The target was a CoA-binding protein from Actinomycetota, possibly a single domain of it. Its site combined helical surface with neighbouring loops, and the binder was a 63-residue helical miniprotein. Every structure and outcome described here came from computation, and none from laboratory measurement.

Target sequence: MEFHDPEVIKSILTHYRSWAIVGASASQSRPSHGVMRFLDSLGYQVIPINPNGNEVLGKKCFPSLTAASSEYDIEVVDVFRKPSEVEAIALEAIAIGARAIWFQLGVVNTSAANTAKNGGLQVVMDTCPLIEIPKLGLSFDSWDKSSVQDKLRSTEEF

Starting binder sequence: RFPPFTEEQIEDFLIYLSVLKMFGMSNEEIKEQFSELLEWMEEFEDIDEEDFKEIFDYLMERI

Computed backbone of the complex, before any changes:
Amino acid sequence: MEFHDPEVIKSILTHYRSWAIVGASASQSRPSHGVMRFLDSLGYQVIPINPNGNEVLGKKCFPSLTAASSEYDIEVVDVFRKPSEVEAIALEAIAIGARAIWFQLGVVNTSAANTAKNGGLQVVMDTCPLIEIPKLGLSFDSWDKSSVQDKLRSTEEF
Amino acid sequence: RFPPFTEEQIEDFLIYLSVLKMFGMSNEEIKEQFSELLEWMEEFEDIDEEDFKEIFDYLMERI
Repeated sequence: MEFHDPEVIKSILTHYRSWAIVGASASQSRPSHGVMRFLDSLGYQVIPINPNGNEVLGKKCFPSLTAASSEYDIEVVDVFRKPSEVEAIALEAIAIGARAIWFQLGVVNTSAANTAKNGGLQVVMDTCPLIEIPKLGLSFDSWDKSSVQDKLRSTEEF
Repeated sequence: RFPPFTEEQIEDFLIYLSVLKMFGMSNEEIKEQFSELLEWMEEFEDIDEEDFKEIFDYLMERI
């Protein structure tokens, strides 16, 4: 049971737009902050989840997936939490009707990943969109190709 | 060349840090985030300051 299948990774990144970021932080030193900035810049809908936060990157922060699901149709649950904490997150992702769960770099819990998969979700573990989007050569033609391409071309010229 | 890093991990981290820089993070902010990421990852928890600096400088020279 591999949770690093390039076809699953590509499917999640190209089919879903609404990403709830569990473990979101306003601190630039936290990996979740950089990933939120990246996804937001590509036109994804980024929904920060943190019990203690008010706002991240100008976006309303929700205390839980359940609270956010009352306002958003959450498709991908992106997890920046200790491996010991992620089983409960997998169960909540299933309960709100998410389509996928993504366990970030270092977030390794095979039991939680299997729970999510058995609950009908697509699962990715121990990787990051910051790596996989460039590595797979993905462009976002499905919603704003020219905008994403222009950003990437401008940065590469430096 | 940089135990405990694999060649694949070095390539992945090159990509990761390049994206952070492309979207406007300063080198100091990138250093802080990379340090936090490695402390989070079990296989890198024993990396000392000198080994971290060596791999970080290597990566930053290439982005």

In the starting model, the binder's first helix lay against target residues R37, F38, S41, L105, C128, L130, I131, P134 and K135. Its second helix met the target stretch from Q28 to P31 and the loops bearing K82 and L105 to V107. Each variant was built on the running best and compared with it.

Variant 1 combined Y16I, M22T and W40L. Binder Y16 had packed against target L105, C128, L130 and I131, and W40 against target R81, K82, G106 and V107, while M22 had no steady partner. The combination was a large predicted loss for binding. No reliable complex emerged, so the cause was uncertain, although isoleucine probably could not fill the tyrosine's space.

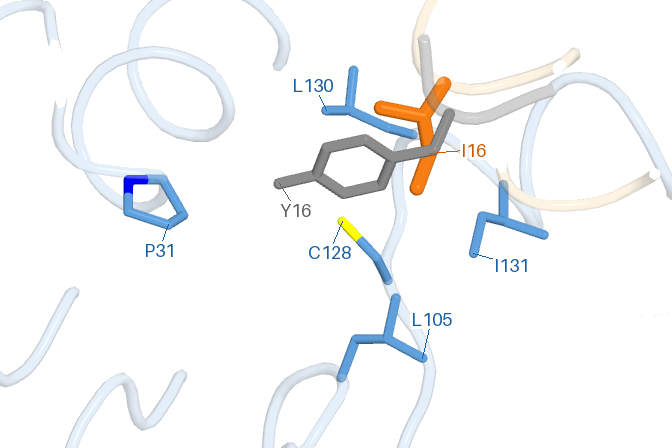
Y16I near target L105, C128, L130 and I131, with the old side chain gray, the new one orange and target residues blue. Each close-up shows one of several predicted models, with close polar atoms joined by dashes; the description keeps to bonds found in a majority of the models.

Variant 2 made E29S and W40M. Binder E29 had only grazed target Q28, and W40 had rested on the target's K82 and G106 loops. The predicted consequence for complex formation was a gain, and this became the running best. The new serine still just brushed Q28, whereas M40 settled on target P31. A flexible, nonpolar chain may have suited the proline ring, but neither change was tested alone.

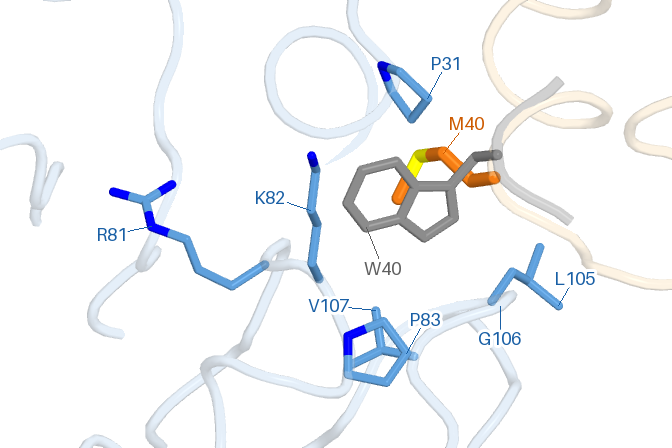
W40M among target P31, R81, K82, G106 and V107.

Variant 3 introduced Y16N, F23V and E36A. Besides the packing of Y16, these positions had supplied that of F23 on target R37, F38 and S41, and a salt bridge from E36 to target R30. The substitutions sharply reduced predicted affinity. The binder could not be placed with confidence, plausibly because two rings and a charge pair had gone at once.

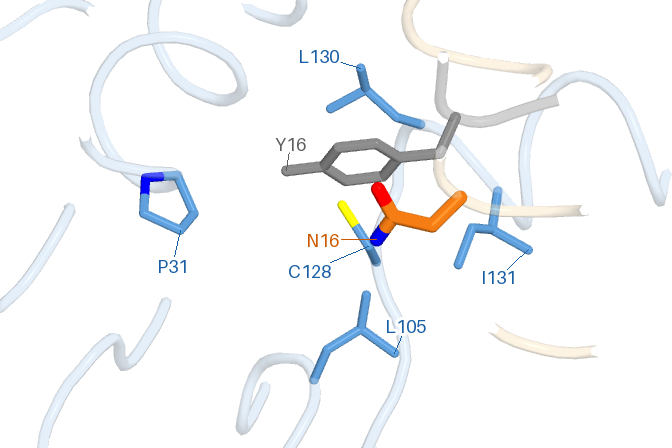
Y16N beside target L105, C128, L130 and I131.

Variant 4 examined L37E, M40E and M41L. Binder L37 had touched target P31 and L105, M40 had touched P31, and M41 had touched L105 and G106. Predicted binding was greatly diminished, and no dependable pose was found. Carboxylates are costly to remove from water, so the glutamates probably fitted this nonpolar patch poorly.

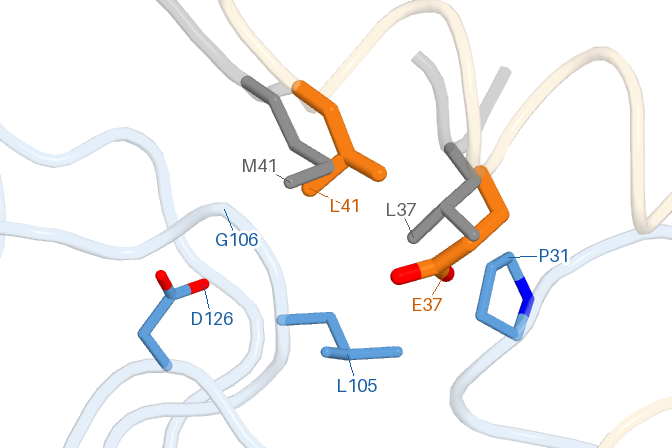
L37E and M41L near target P31, L105 and G106.

Variant 5 paired Q33G with E36Q. Binder Q33 had hydrogen-bonded to the backbone of target Q28 and packed along target S29 to P31, while E36 had paired with R30. The changes were a loss for modelled binding. G33 made a backbone-to-backbone hydrogen bond with target S29, and Q36 hydrogen-bonded to that serine's backbone and to R30. Binder L20, M25 and S29 gained packing, but L37 left target P31. Neutral hydrogen bonds may have been a poor exchange for the salt bridge.

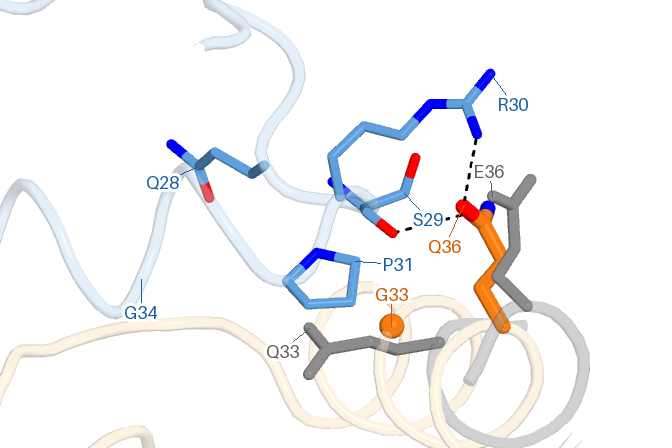
Q33G and E36Q along target Q28, S29, R30 and P31.

Variant 6 carried Y16F, F23H and Q33M, altering the tyrosine between target L105 and I131, the ring on target F38 and the glutamine bonded to target Q28. For complex formation, the prediction was a large loss. F16 kept its other partners but lost L105, H23 packed only on F38, and M33 touched only P31. Binder M41 also left L105, and L37 left P31. Thinner packing around L105 was one possible cause.

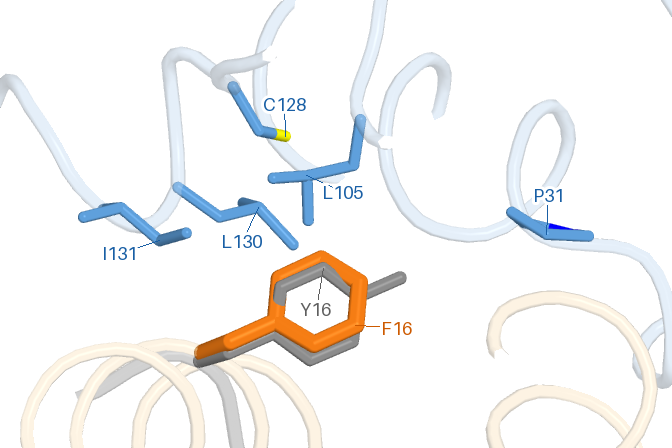
Y16F beside target L105, C128, L130 and I131.

Variant 7 made I15F, Y16M and E36L. Binder I15 had lain on target P134 and K135, Y16 on the patch around target L130, and E36 against target R30. These substitutions greatly lowered expected affinity, and no trustworthy arrangement emerged. Added nonpolar bulk at positions 15 and 36 seemingly could not make up for the tyrosine and the charge.

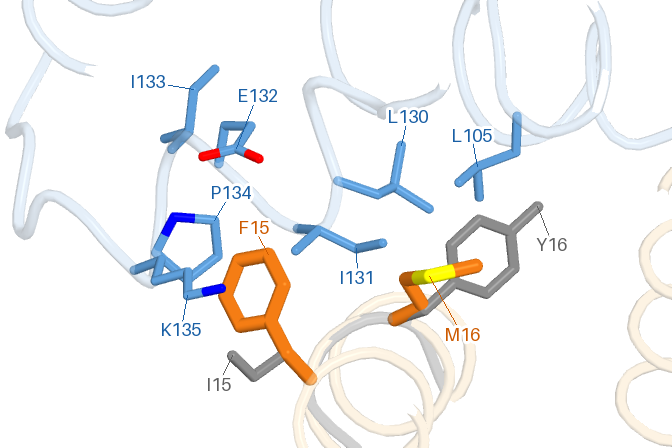
Y16M and I15F laid onto the earlier design's pose, near target L105, L130, I131 and P134.

Variant 8 examined I15L, E32Y and M40I. Binder I15 had packed on target P134 and K135, E32 had skimmed target S29, and M40 had lain on target P31. Predicted binding was essentially unaffected, and the changes were not kept. L15 additionally reached target I131, Y32 remained peripheral, and I40 moved to target G106. Positions 15 and 40 appeared to tolerate these similarly sized aliphatic replacements.

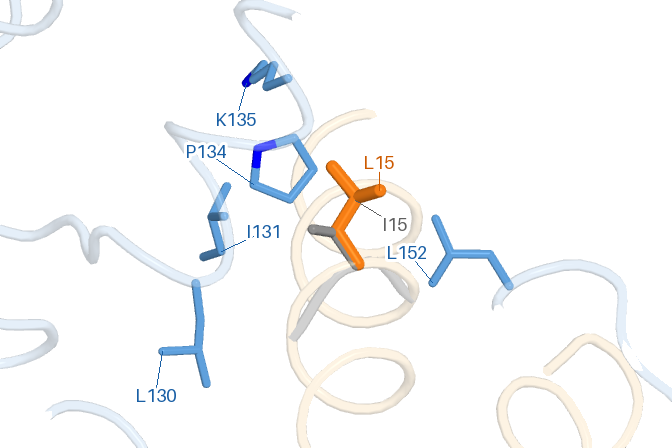
I15L near target I131, P134 and K135, with the old binder laid onto the new pose.

Variant 9 combined E32F, E36D and L37R, replacing the binder residues at the edge of target S29, paired with R30, and packed on P31 and L105. The set was a large loss for computed binding. F32 packed on target S29, D36 retained the salt bridge, and R37 kept leucine's partners while hydrogen-bonding to target Q104. However, binder Y16 and M41 both lost L105, suggesting that the long, charged arginine had disturbed the packing around it.

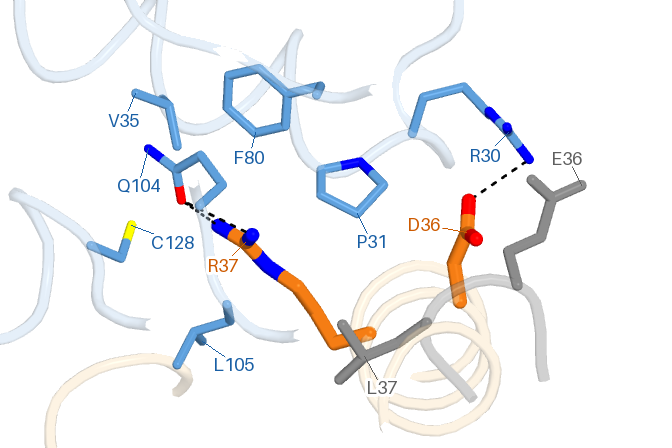
L37R and E36D near target R30, P31, Q104 and L105.

Variant 10 introduced V19F, F23Y and E36D. Binder V19 had sat on target F38 and L130, F23 on target R37, F38 and S41, and E36 against R30. The predicted effect on complex formation was a large loss. F19 also reached target P134 and Y23 hydrogen-bonded to S41, but the shorter D36 scarcely touched R30. Binder L20, L37 and M41 each lost packing, as though the bulkier rings had propped the surfaces apart.

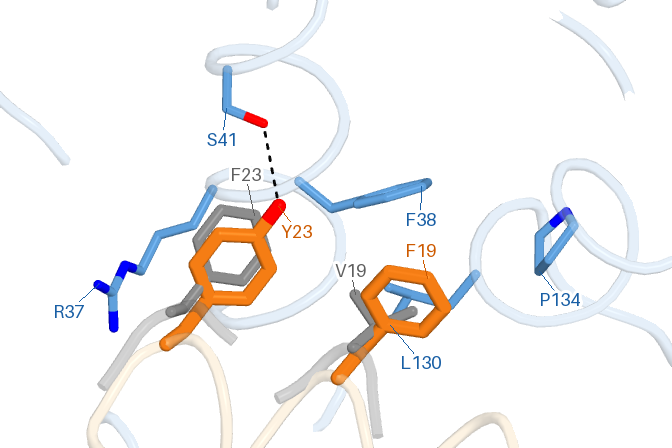
F23Y and V19F against target R37, F38, S41, L130 and P134.

Variant 11 made I15W, V19Y and E36Q. Binder I15 had contacted target P134 and K135, V19 target F38 and L130, and E36 target R30. The substitutions cut modelled affinity steeply and left no credible pose. Crowding by the large rings was a plausible reason, compounded by the missing charge.

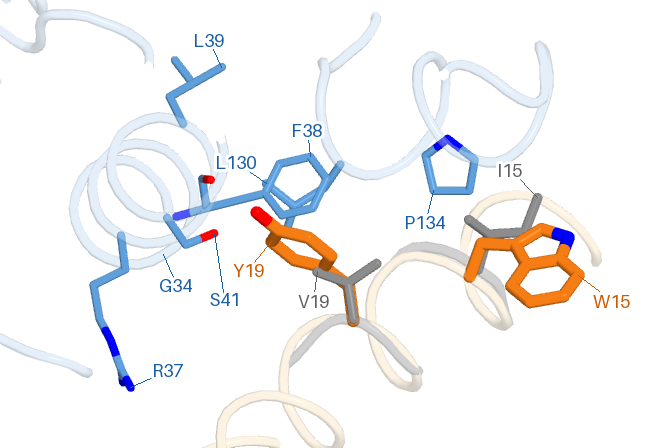
V19Y and I15W laid onto the earlier design's pose, near target F38, L130 and P134.

Variant 12 examined E32K, M40R and M41R. Binder E32 had grazed target S29, while the methionines had packed on target P31, L105 and G106. Predicted binding was much diminished. Yet K32 packed on target S29, R40 hydrogen-bonded to the L105 backbone, and R41 formed a salt bridge with target D126. The contacts did not explain the result, though added positive charge near target R30 and K82 may have been unfavorable.

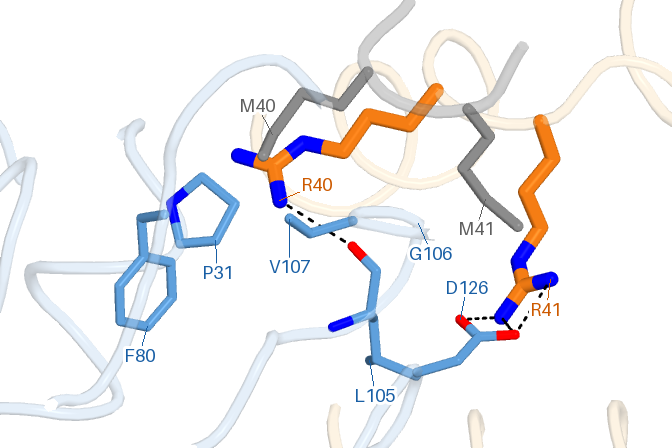
M40R and M41R near target P31, L105, G106 and D126.

Variant 13 combined F23L, Q33D and L37V. Binder F23 had covered target R37, F38 and S41, Q33 had run along target Q28 to P31, and L37 had touched P31 and L105. Together they were a predicted gain for binding and gave the new running best. L23 relinquished S41, D33 touched P31 and bonded backbone to backbone with target S29, and V37 kept leucine's partners. Binder M25, S29 and E36 gained packing, although M41 left L105. Smaller side chains may have let the helices seat more closely.

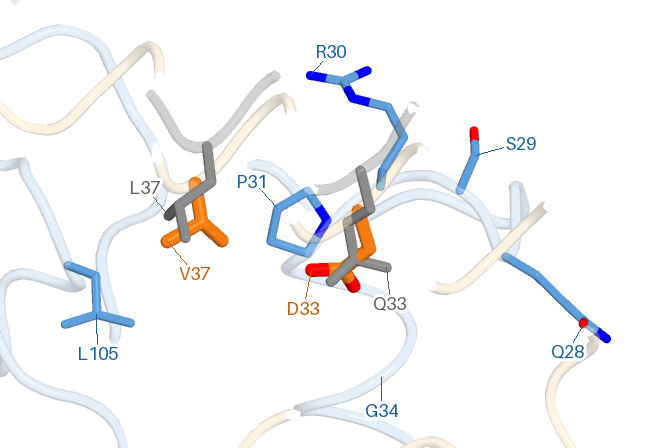
Q33D and L37V near target S29, R30, P31 and L105.

Variant 14 carried V19T, S29D and S35K. Binder V19 had packed on target F38 and L130, binder S29 on target Q28, and S35 on nothing consistently. Little difference in complex formation was predicted, so the running best stood. T19 kept valine's packing and added a hydrogen bond to the L130 backbone, D29 also touched target S29, and K35 found no partner. Any benefit from the added contacts was apparently small or offset.

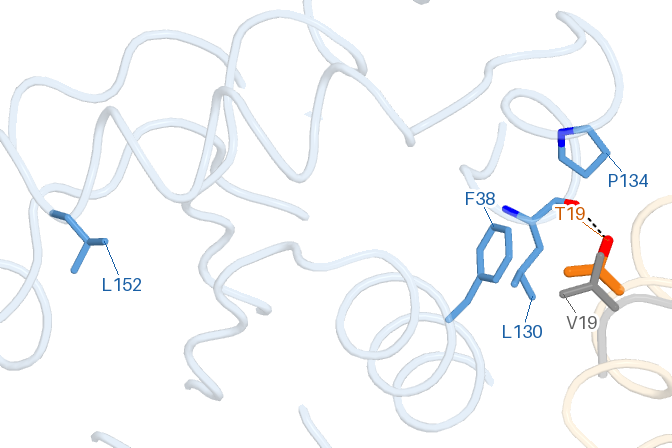
V19T beside target F38, L130 and P134.

Variant 15 made R1Q, I10L and V19T. Binder R1 and I10 had lacked steady target contacts, and V19 had rested on target F38 and L130. The substitutions enhanced predicted affinity, and this became the running best. T19 again bonded to the L130 backbone, Q1 and L10 found no partners, and binder M25 left target R37. Threonine offers valine's shape with a hydroxyl, which may have helped, but the previous tie showed that its effect could not be separated from its companions'.

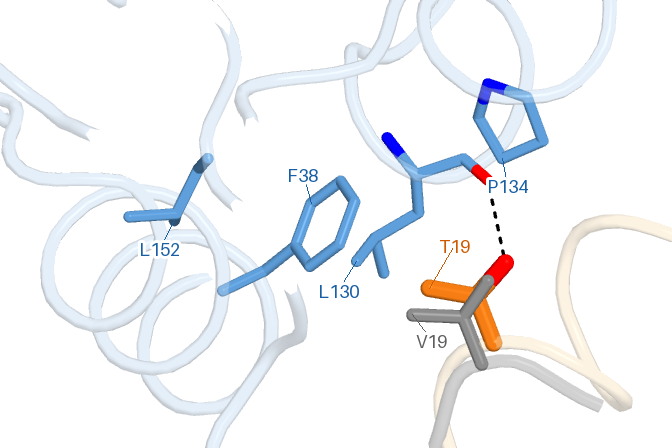
V19T near target F38, L130 and P134.

Variant 16 examined I15V, T19E and L23E. Binder I15 had by then packed on target I131, P134 and K135, T19 on F38 and L130, and L23 on R37 and F38. Expected binding was strongly diminished. V15 lost K135, E19 lost F38 and the backbone hydrogen bond, and E23 touched only F38, forming no salt bridge with target R37. Unpaired charges on a nonpolar surface probably carried much of the cost.

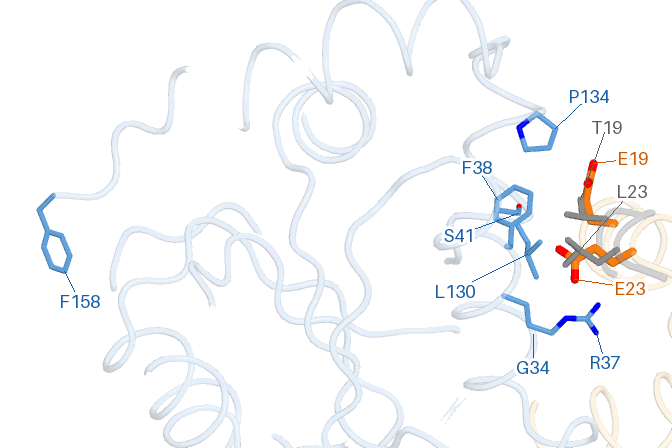
L23E and T19E near target R37, F38, L130 and P134.

Variant 17 paired E32Q with D33G. Binder E32 had packed on target S29, and D33 had bonded to its backbone and touched target P31. The pair was predicted to be binding-neutral and was not kept. Q32 held its contact, G33 lost P31 but preserved the backbone bond, and binder M25 reached target G34. That bond needs no side chain, which suggested that E36Q had contributed to the loss in variant 5.

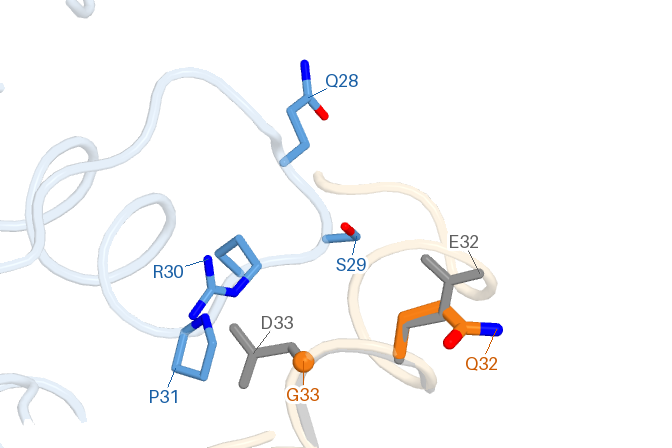
D33G and E32Q along target S29, R30 and P31.

The overall best was variant 15, carrying R1Q, I10L, V19T, F23L, E29S, Q33D, L37V and W40M. Its interface was modelled with confidence, and its predicted binding was far better than that of the start.

Final binder sequence: QFPPFTEEQLEDFLIYLSTLKMLGMSNESIKEDFSEVLEMMEEFEDIDEEDFKEIFDYLMERI

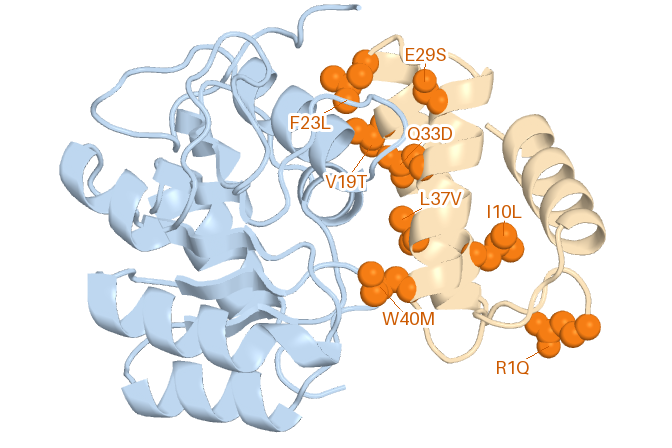
The final complex, with the target pale blue, the binder pale orange and side chains that differ from the start as orange spheres.

For this target, the predictions favored a compact, largely nonpolar interface with charge pairs at its edges. On the binder's first helix, that meant tyrosine at 16 against target L105, C128, L130 and I131, isoleucine or leucine at 15, threonine or valine at 19, and leucine at 23 against target R37 and F38. Binder L20 packed on target L130 and D12 paired with target K135, though neither was varied.

On the second helix, they favored aspartate or glycine at 33, bonding through the backbone to target S29, and glutamate at 36 for target R30. Valine at 37 and methionine or isoleucine at 40 suited the patch formed by target P31, L105 and G106.

Replacing Y16 or E36, putting large rings at 15 or 19, or placing charges at 19, 23, 37, 40 or 41 always accompanied predicted losses. Because changes came in groups, these were patterns to avoid rather than verdicts on single residues.